The target is a PUA domain-containing protein from a Candidatus Lokiarchaeota archaeon, and the sequence used here may be a single domain of it. The binding site spreads over strands, loops and a short stretch of helix, where many lysines and arginines lie among polar and hydrophobic side chains.

Target sequence: MEITPNSTIFTKLLRKFNSLLKYQYGINQENIGLINNSNLFFILSKNTKRLRFIKYNGNLIATFRSNDGKLVFTKEGATLIKNLLPFPKMRVKILDEITSFIKKGRNLFVKHIIDFDPEIRPGSEVLVVNSKDELIATGKIIMSKRDLATFKSGVAVKIR

Starting design, an 88-residue helical minibinder: MDKEEVKRIFEELIKIMEKVAKELPQFQSFLDDAKEAYESFLESGLSKENAEMVFADIQNFAVDLSLDHPDYEEIKRLLEQIRDQLEQ

Predicted structure:
Amino acid sequence: MEITPNSTIFTKLLRKFNSLLKYQYGINQENIGLINNSNLFFILSKNTKRLRFIKYNGNLIATFRSNDGKLVFTKEGATLIKNLLPFPKMRVKILDEITSFIKKGRNLFVKHIIDFDPEIRPGSEVLVVNSKDELIATGKIIMSKRDLATFKSGVAVKIR
Amino acid sequence: MDKEEVKRIFEELIKIMEKVAKELPQFQSFLDDAKEAYESFLESGLSKENAEMVFADIQNFAVDLSLDHPDYEEIKRLLEQIRDQLEQ
Repeated sequence: MEITPNSTIFTKLLRKFNSLLKYQYGINQENIGLINNSNLFFILSKNTKRLRFIKYNGNLIATFRSNDGKLVFTKEGATLIKNLLPFPKMRVKILDEITSFIKKGRNLFVKHIIDFDPEIRPGSEVLVVNSKDELIATGKIIMSKRDLATFKSGVAVKIR
Repeated sequence: MDKEEVKRIFEELIKIMEKVAKELPQFQSFLDDAKEAYESFLESGLSKENAEMVFADIQNFAVDLSLDHPDYEEIKRLLEQIRDQLEQ
């Protein structure tokens, strides 16, 4: 069931969405304001009425996971989010020569990371970017800052 | 698209997801989503938009599941088979 703008239910869902952008992703209020609310669509479960999906400009940008309250972006949604986050927030920068493997969904090994946002913690969603800050993929980082500095091998990011 | 094959794959997927949901209660919402997608498929065929939404939801959880559950690879394989059928 798709919820269109300018309803009471839309306003409640918009507040939830904006709160998740702020608290889960650290997007400041000014940059949240760059999202055109009239182009947002919230999709509820037919059976349970819970929020499932978010569309923006006709594209599916995010899923909402009711089991843990997380908002998880598609690649299209991650492109939007990257434009709302100043470099280096949430970035993991990789060697240009491995971008094709990462685009195919192969997990990112620590040895291929050349730089990263120092405030990233294990379990965080990250934006995997090339040398030009272009989005290659999203993923979940599973190494700490200390791990990234000390380990020579192993998976650092599970690619989505 | 072979509708009987997609039906068979969905039923196999749901059985495995039911097994996972018994072991991991947090997986229940993804099982509910898969069942809703299957209902839509049975009623009217799965539209491309509905398929994309179901796969995005389940695929996003599957990254987290791969850390904790042996059935992840089979769930992933079955989702890929459904997607391949829909792209024919």

At the start, the binder's helix 2 faces the target around S45, R52 and N67, while its helix 3 runs from the target's I43 and F53 toward K140 and R160. Every structure and every effect on binding described here is computed rather than measured. Each variant is compared with its parent, the best design up to that point.

Problem: What does D to L at position 33, in the binder's helix 2, do to predicted binding?

Solution: Predicted binding is weaker. In the parent, D33 rests against the target's R52 and forms a salt bridge with it. Leucine is similar in size but uncharged, so losing that pairing is a likely cause. The variant cannot be placed reliably on the target, which leaves its contacts unknown. D33 stays.

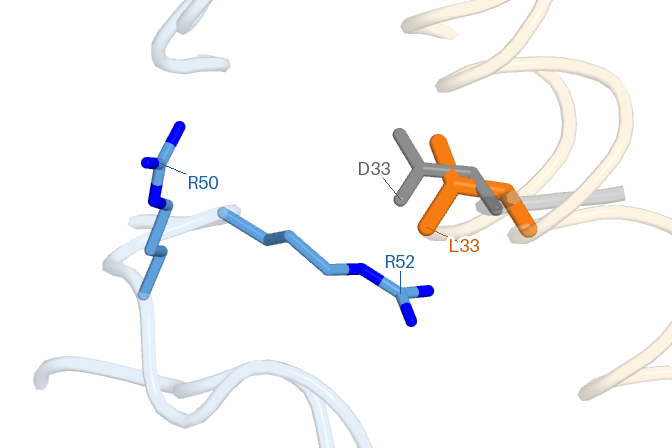
D to L at binder position 33, with the old side chain in gray, the new one in orange and the target's R50 and R52 in blue. These views use one predicted model apiece and draw its polar contacts as dashes; the text follows the consensus of the predictions, so the two can differ.

Problem: How does the binder fare with E to H at position 39, in helix 2, together with V to I at position 54, in helix 3?

Solution: It ranks worse, and its placement is uncertain. The parent's E39 hydrogen bonds to the target's N47, while V54 only grazes the target's R52 and F53. Histidine may disturb the hydrogen bond, or the larger isoleucine may crowd its surroundings. The effects cannot be separated, and neither mutation is kept.

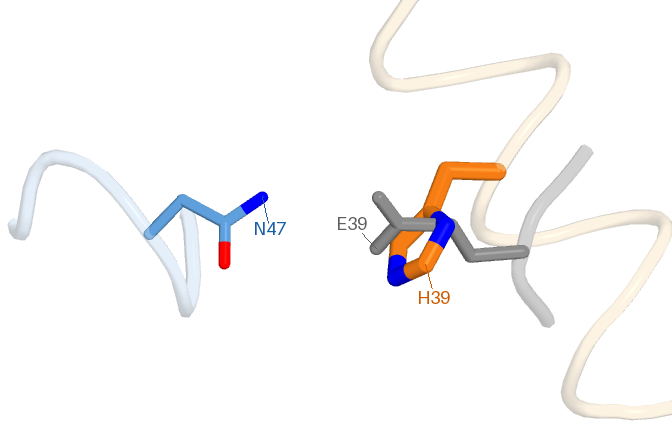
E to H at binder position 39, beside the target's N47.

Problem: What follows from M to D at position 53, in helix 3?

Solution: The variant is expected to be a weaker binder. The parent's M53 lies on a hydrophobic patch formed by the target's I43, F53 and L60. No dependable complex emerges with aspartate, but a short, charged side chain would probably cover this patch poorly and be costly to strip of water. Methionine remains.

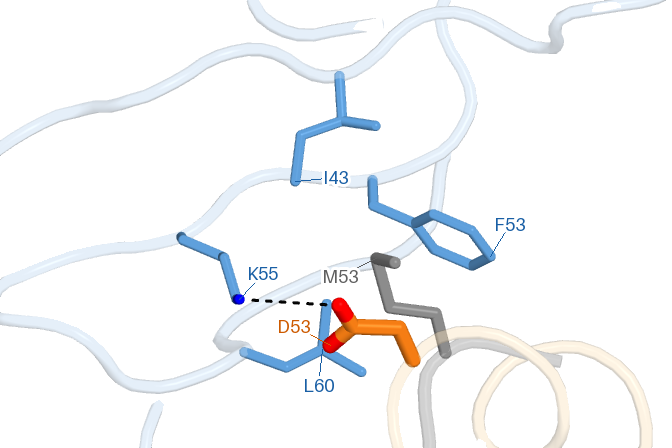
M to D at binder position 53, with the target's I43, F53, K55 and L60.

Problem: Where does S to D at position 66, in the loop after helix 3, leave the design?

Solution: It ranks better. The parent's S66 just brushes the target's K158, and the new aspartate lightly touches both K140 and K158. It forms no salt bridge, so the benefit may come from a looser attraction between its negative charge and these lysines. Although the binder's M53 loses contact with the target's L60, this variant becomes the parent.

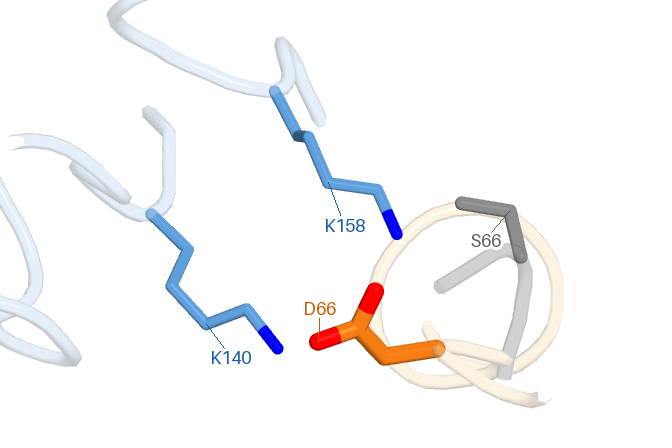
S to D at binder position 66, near the target's K140 and K158.

Problem: With D66 in place, what is the effect of V to W at position 63, in helix 3?

Solution: Predicted binding weakens. The parent's V63 nestles against the target's K140, K158 and R160, with a backbone hydrogen bond to K158. Tryptophan contacts the target's G139, K140 and R160 but lets go of K158. Elsewhere, the binder's D66 gains a salt bridge to the target's K158, while D64 loses its bridge to the target's R160. The large ring seems to rearrange a region that suits a compact residue, and valine is retained.

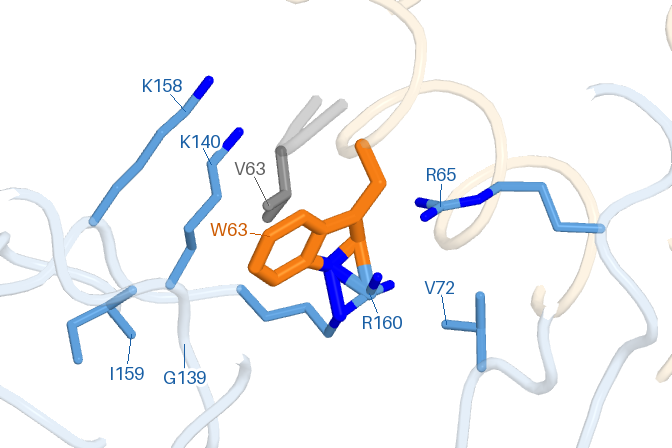
V to W at binder position 63, among target residues including G139, K140, K158 and R160.

Problem: What happens when D to T at position 33, in helix 2, is combined with D to G at position 57, in helix 3?

Solution: The variant ranks far worse and has no reliable bound structure. In the current parent, D33 hydrogen bonds to the target's S66, and D57 pairs with the target's R52 while leaning on its F53. Both mutations remove negative charge facing a basic surface, and glycine may also loosen the helix. Either mutation could account for the drop, and both aspartates stay.

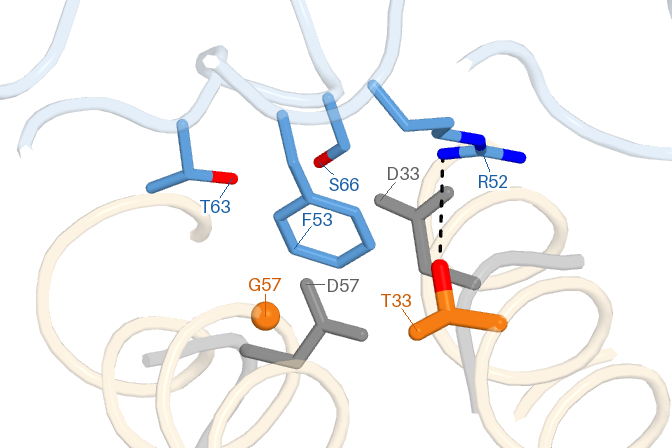
D to T at binder position 33 and D to G at position 57, with the target's R52, F53, T63 and S66.

Problem: How does E to H at position 36, in helix 2, compare with the parent?

Solution: Predicted binding is far weaker. The parent's E36 sits against the target's S45, hydrogen bonds to it and forms a salt bridge with the target's R52. Histidine is mostly neutral and differently shaped, so it probably cannot serve both partners, though the modelled complex is too uncertain to show this. The mutation is dropped.

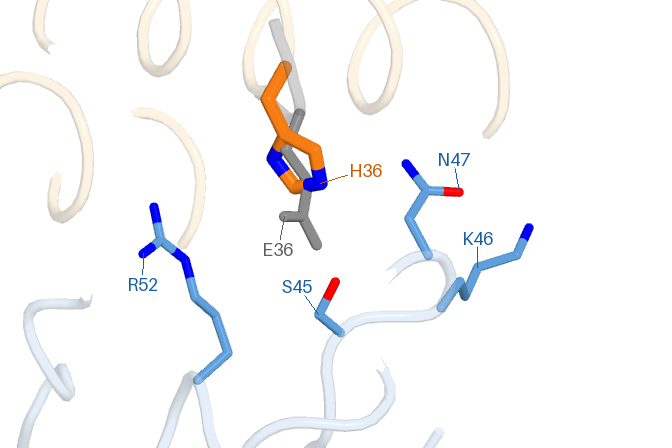
E to H at binder position 36, with the target's S45, K46, N47 and R52.

Problem: What comes of D to R at position 64, at the end of helix 3?

Solution: This variant is expected to be a much weaker binder. The parent's D64 makes salt bridges with the target's R65, K140 and R160. Arginine would bring a long, positive side chain into that positive cluster. Repulsion is the natural inference, although there is no trustworthy bound structure to confirm it. D64 is kept.

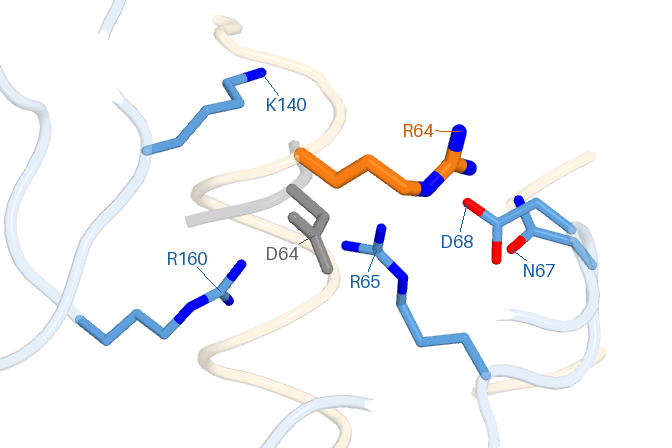
D to R at binder position 64, with the target's R65, N67, D68, K140 and R160.

Problem: How does the design respond to N to W at position 60 plus V to E at position 63, both in helix 3?

Solution: It ranks far worse, with no clear position on the target. The parent's N60 hydrogen bonds to the target's T63 and R160 and touches its V72, while V63 lies against the target's K140, K158 and R160. Tryptophan may be too bulky, and glutamate may fit less neatly than valine despite its complementary charge. Neither can be blamed alone, and the parent stands.

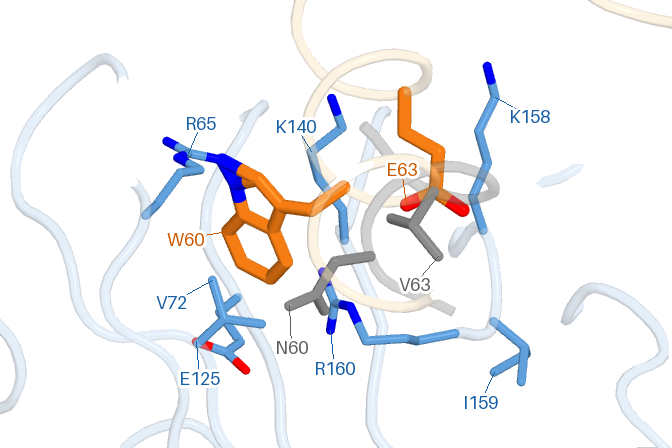
N to W at binder position 60 and V to E at position 63, with target residues including R65, V72, K140, K158 and R160.

Problem: What does N to M at position 60 do on its own?

Solution: Predicted binding is much weaker. Methionine settles against the target's T63, V72 and T74 and has a backbone hydrogen bond to R160, but asparagine's side-chain hydrogen bonds to T63 and R160 are gone. A new salt bridge from the binder's D66 to the target's K158 does not compensate. This spot appears to favor polar bonding over added hydrophobic contact, and N60 remains.

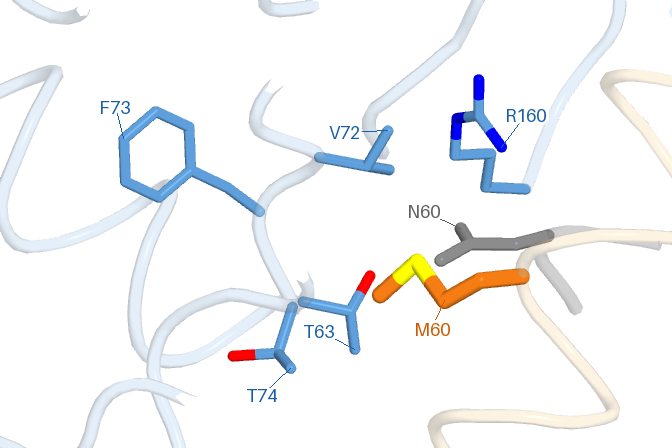
N to M at binder position 60, with the target's T63, V72, F73, T74 and R160.

Problem: How does M to K at position 53, in helix 3, turn out?

Solution: The variant ranks worse. In this parent, M53 touches the target's I43 and F53, whereas lysine keeps only F53. Its hydrocarbon stem can imitate part of methionine, but its charged tip probably suits the hydrophobic patch poorly, in line with the aspartate result. Lysine is not carried forward.

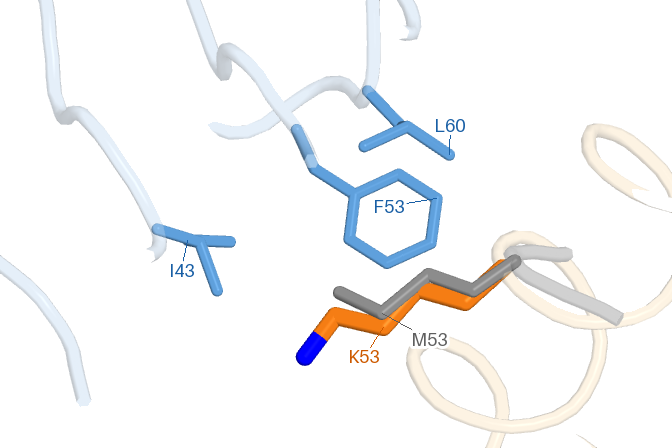
M to K at binder position 53, with the target's I43, F53 and L60.

Problem: And what of M to W at position 53?

Solution: Predicted binding is again weaker. Tryptophan covers the target's I43 and F53 and also reaches L60, yet the binder's N60 loses its hydrogen bond to the target's R160. The rigid ring may shift helix 3 enough to disturb contacts farther along. The flexible, uncharged methionine stays.

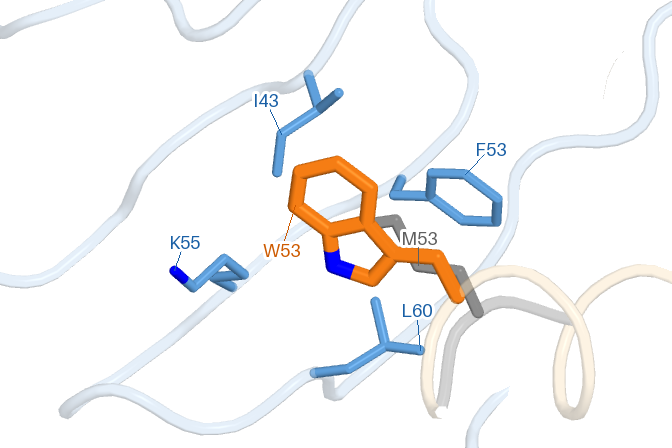
M to W at binder position 53, with the target's I43, F53, K55 and L60.

Problem: What is the result of S to T at position 47, in the loop between helices 2 and 3?

Solution: It ranks worse. Neither residue keeps a steady contact with the target, but the interface shifts. The binder's E36, D57 and N60 lose, respectively, the salt bridge to the target's R52, the packing against F53 and the hydrogen bond to T63. In exchange, N60 meets the target's R65, and the binder's A62 and D66 bond to the target's K158. Branched threonine might reshape the loop, though no direct contact explains the result. Serine is retained.

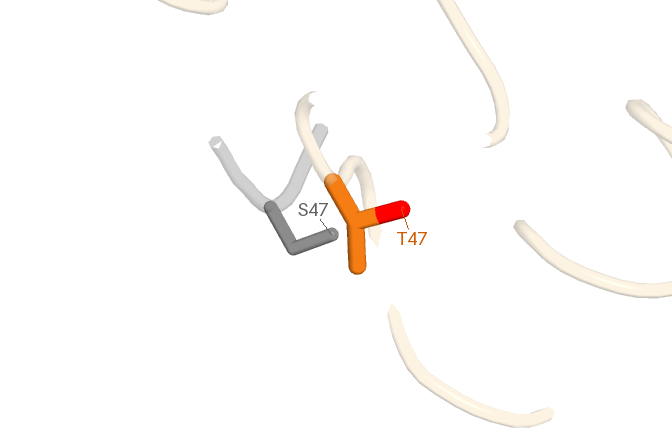
S to T at binder position 47, with no target residue near enough to draw.

Problem: How does L to P at position 65, in the loop after helix 3, affect the design?

Solution: A weaker binder is expected. Leucine only skims the target's K158, and proline skims K140 and K158. The neighbors change more: the binder's V63 loses its backbone hydrogen bond to the target's K158, and D64 gives up its salt bridge with the target's R160 and approaches the target's like-charged D68. The binder's N60 does gain contact with the target's R65. Proline's constrained backbone plausibly distorts the end of the helix, and leucine stays.

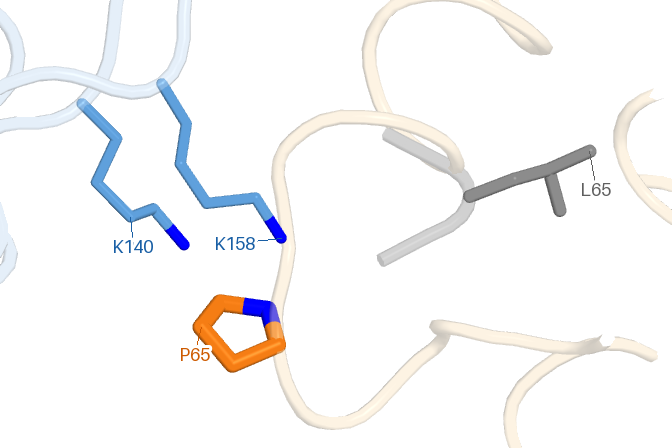
L to P at binder position 65, with the old binder laid onto the new pose beside the target's K140 and K158.

Problem: What do E to P at position 39, in helix 2, and E to A at position 52, in helix 3, do together?

Solution: The pair ranks worse. Proline loses E39's hydrogen bond to the target's N47, while position 52 stays in marginal contact with the target's L60. The binder's M53 regains that leucine, and at the target's K140 a backbone hydrogen bond from D64 appears as the packing from V63 disappears. Proline may strain helix 2, and both mutations remove negative charge, but their shares are unknown. Neither is adopted.

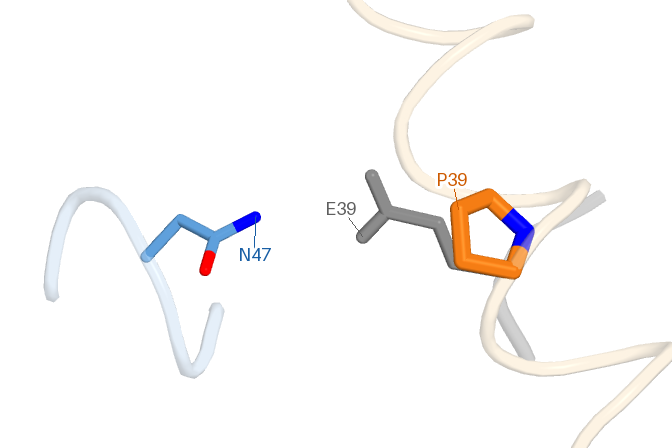
E to P at binder position 39, beside the target's N47.

Problem: What do L to I at position 67, in the loop after helix 3, and E to D at position 73, in helix 4, do together?

Solution: Predicted binding is far stronger. In this comparison, neither position holds a lasting contact with the target before or after mutation. The binder's M53 recovers the target's L60, while D64 loses its salt bridge with the target's R65. These contacts do not explain so large a gain. A subtle change in how the loop and helix 4 sit is possible, but neither mutation can be credited alone. Both join D66 in the new parent.

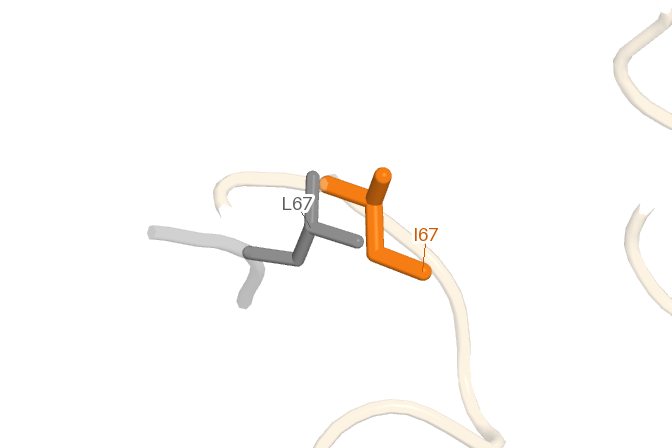
L to I at binder position 67, with no target residue close enough to show.

Problem: How does F to N at position 30, in helix 2, compare with this parent?

Solution: It ranks better and is kept. Phenylalanine lies against the target's S66 and N67, whereas asparagine both touches N67 and hydrogen bonds to it. A small amide probably suits this polar loop better than an aromatic ring. Hydrogen bonds involving backbone atoms also appear from the binder's D33, E36 and Q59 to the target's R52, N47 and R160, respectively. Against that, the binder's S29 loses its hydrogen bond to the target's S66, and D33 and E36 lose salt bridges to the target's R50 and R52, so the gain may reflect a wider adjustment.

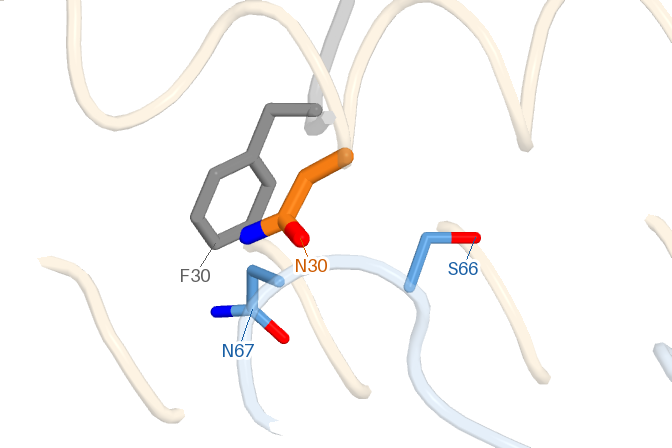
F to N at binder position 30, with the target's S66 and N67.

The best design overall carries F to N at position 30, S to D at position 66, L to I at position 67 and E to D at position 73. It ranks far better than the starting design, and its interface is predicted with confidence.

Final sequence: MDKEEVKRIFEELIKIMEKVAKELPQFQSNLDDAKEAYESFLESGLSKENAEMVFADIQNFAVDLDIDHPDYDEIKRLLEQIRDQLEQ

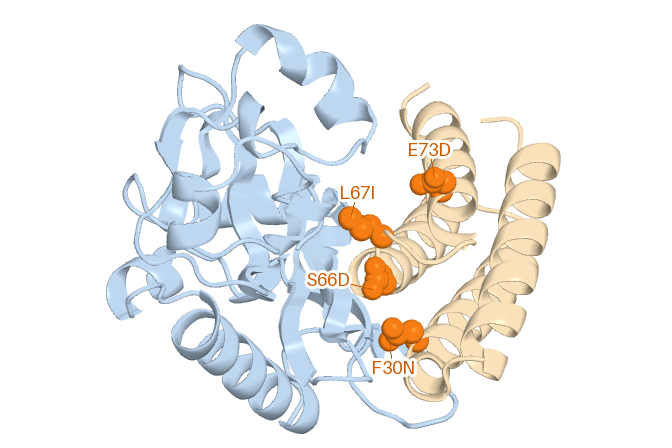
The whole final complex, with the target in pale blue, the binder in pale orange and the side chains that differ from the start as orange spheres.

The predictions favor a binder that meets this basic site with well-placed acids. In the final complex, the binder's D33 and D57 pair with the target's R52, E36 hydrogen bonds to the target's S45 to N47 loop, and D64 bridges to the target's R65 and K140. The binder's E43 and E49 pair with the target's K46 and K55, and an aspartate at binder position 66 is also favored. In helix 4, the binder's Y72, K76, E80 and R83 reach the target's K104 to N107 stretch, though no variant tests them.

Between the charges, the predictions favor small hydrogen-bonding amides at binder positions 30 and 60, a flexible hydrophobic methionine at 53 and a compact valine at 63. I67 and D73 are favored as a pair, for reasons that remain unclear. The predictions argue against removing or reversing the interface acids, putting charge at 53, putting tryptophan at 53 or 63, or making 60 hydrophobic. They also suggest caution with proline or glycine in or beside the contacting helices, and with loop changes as small as threonine at 47.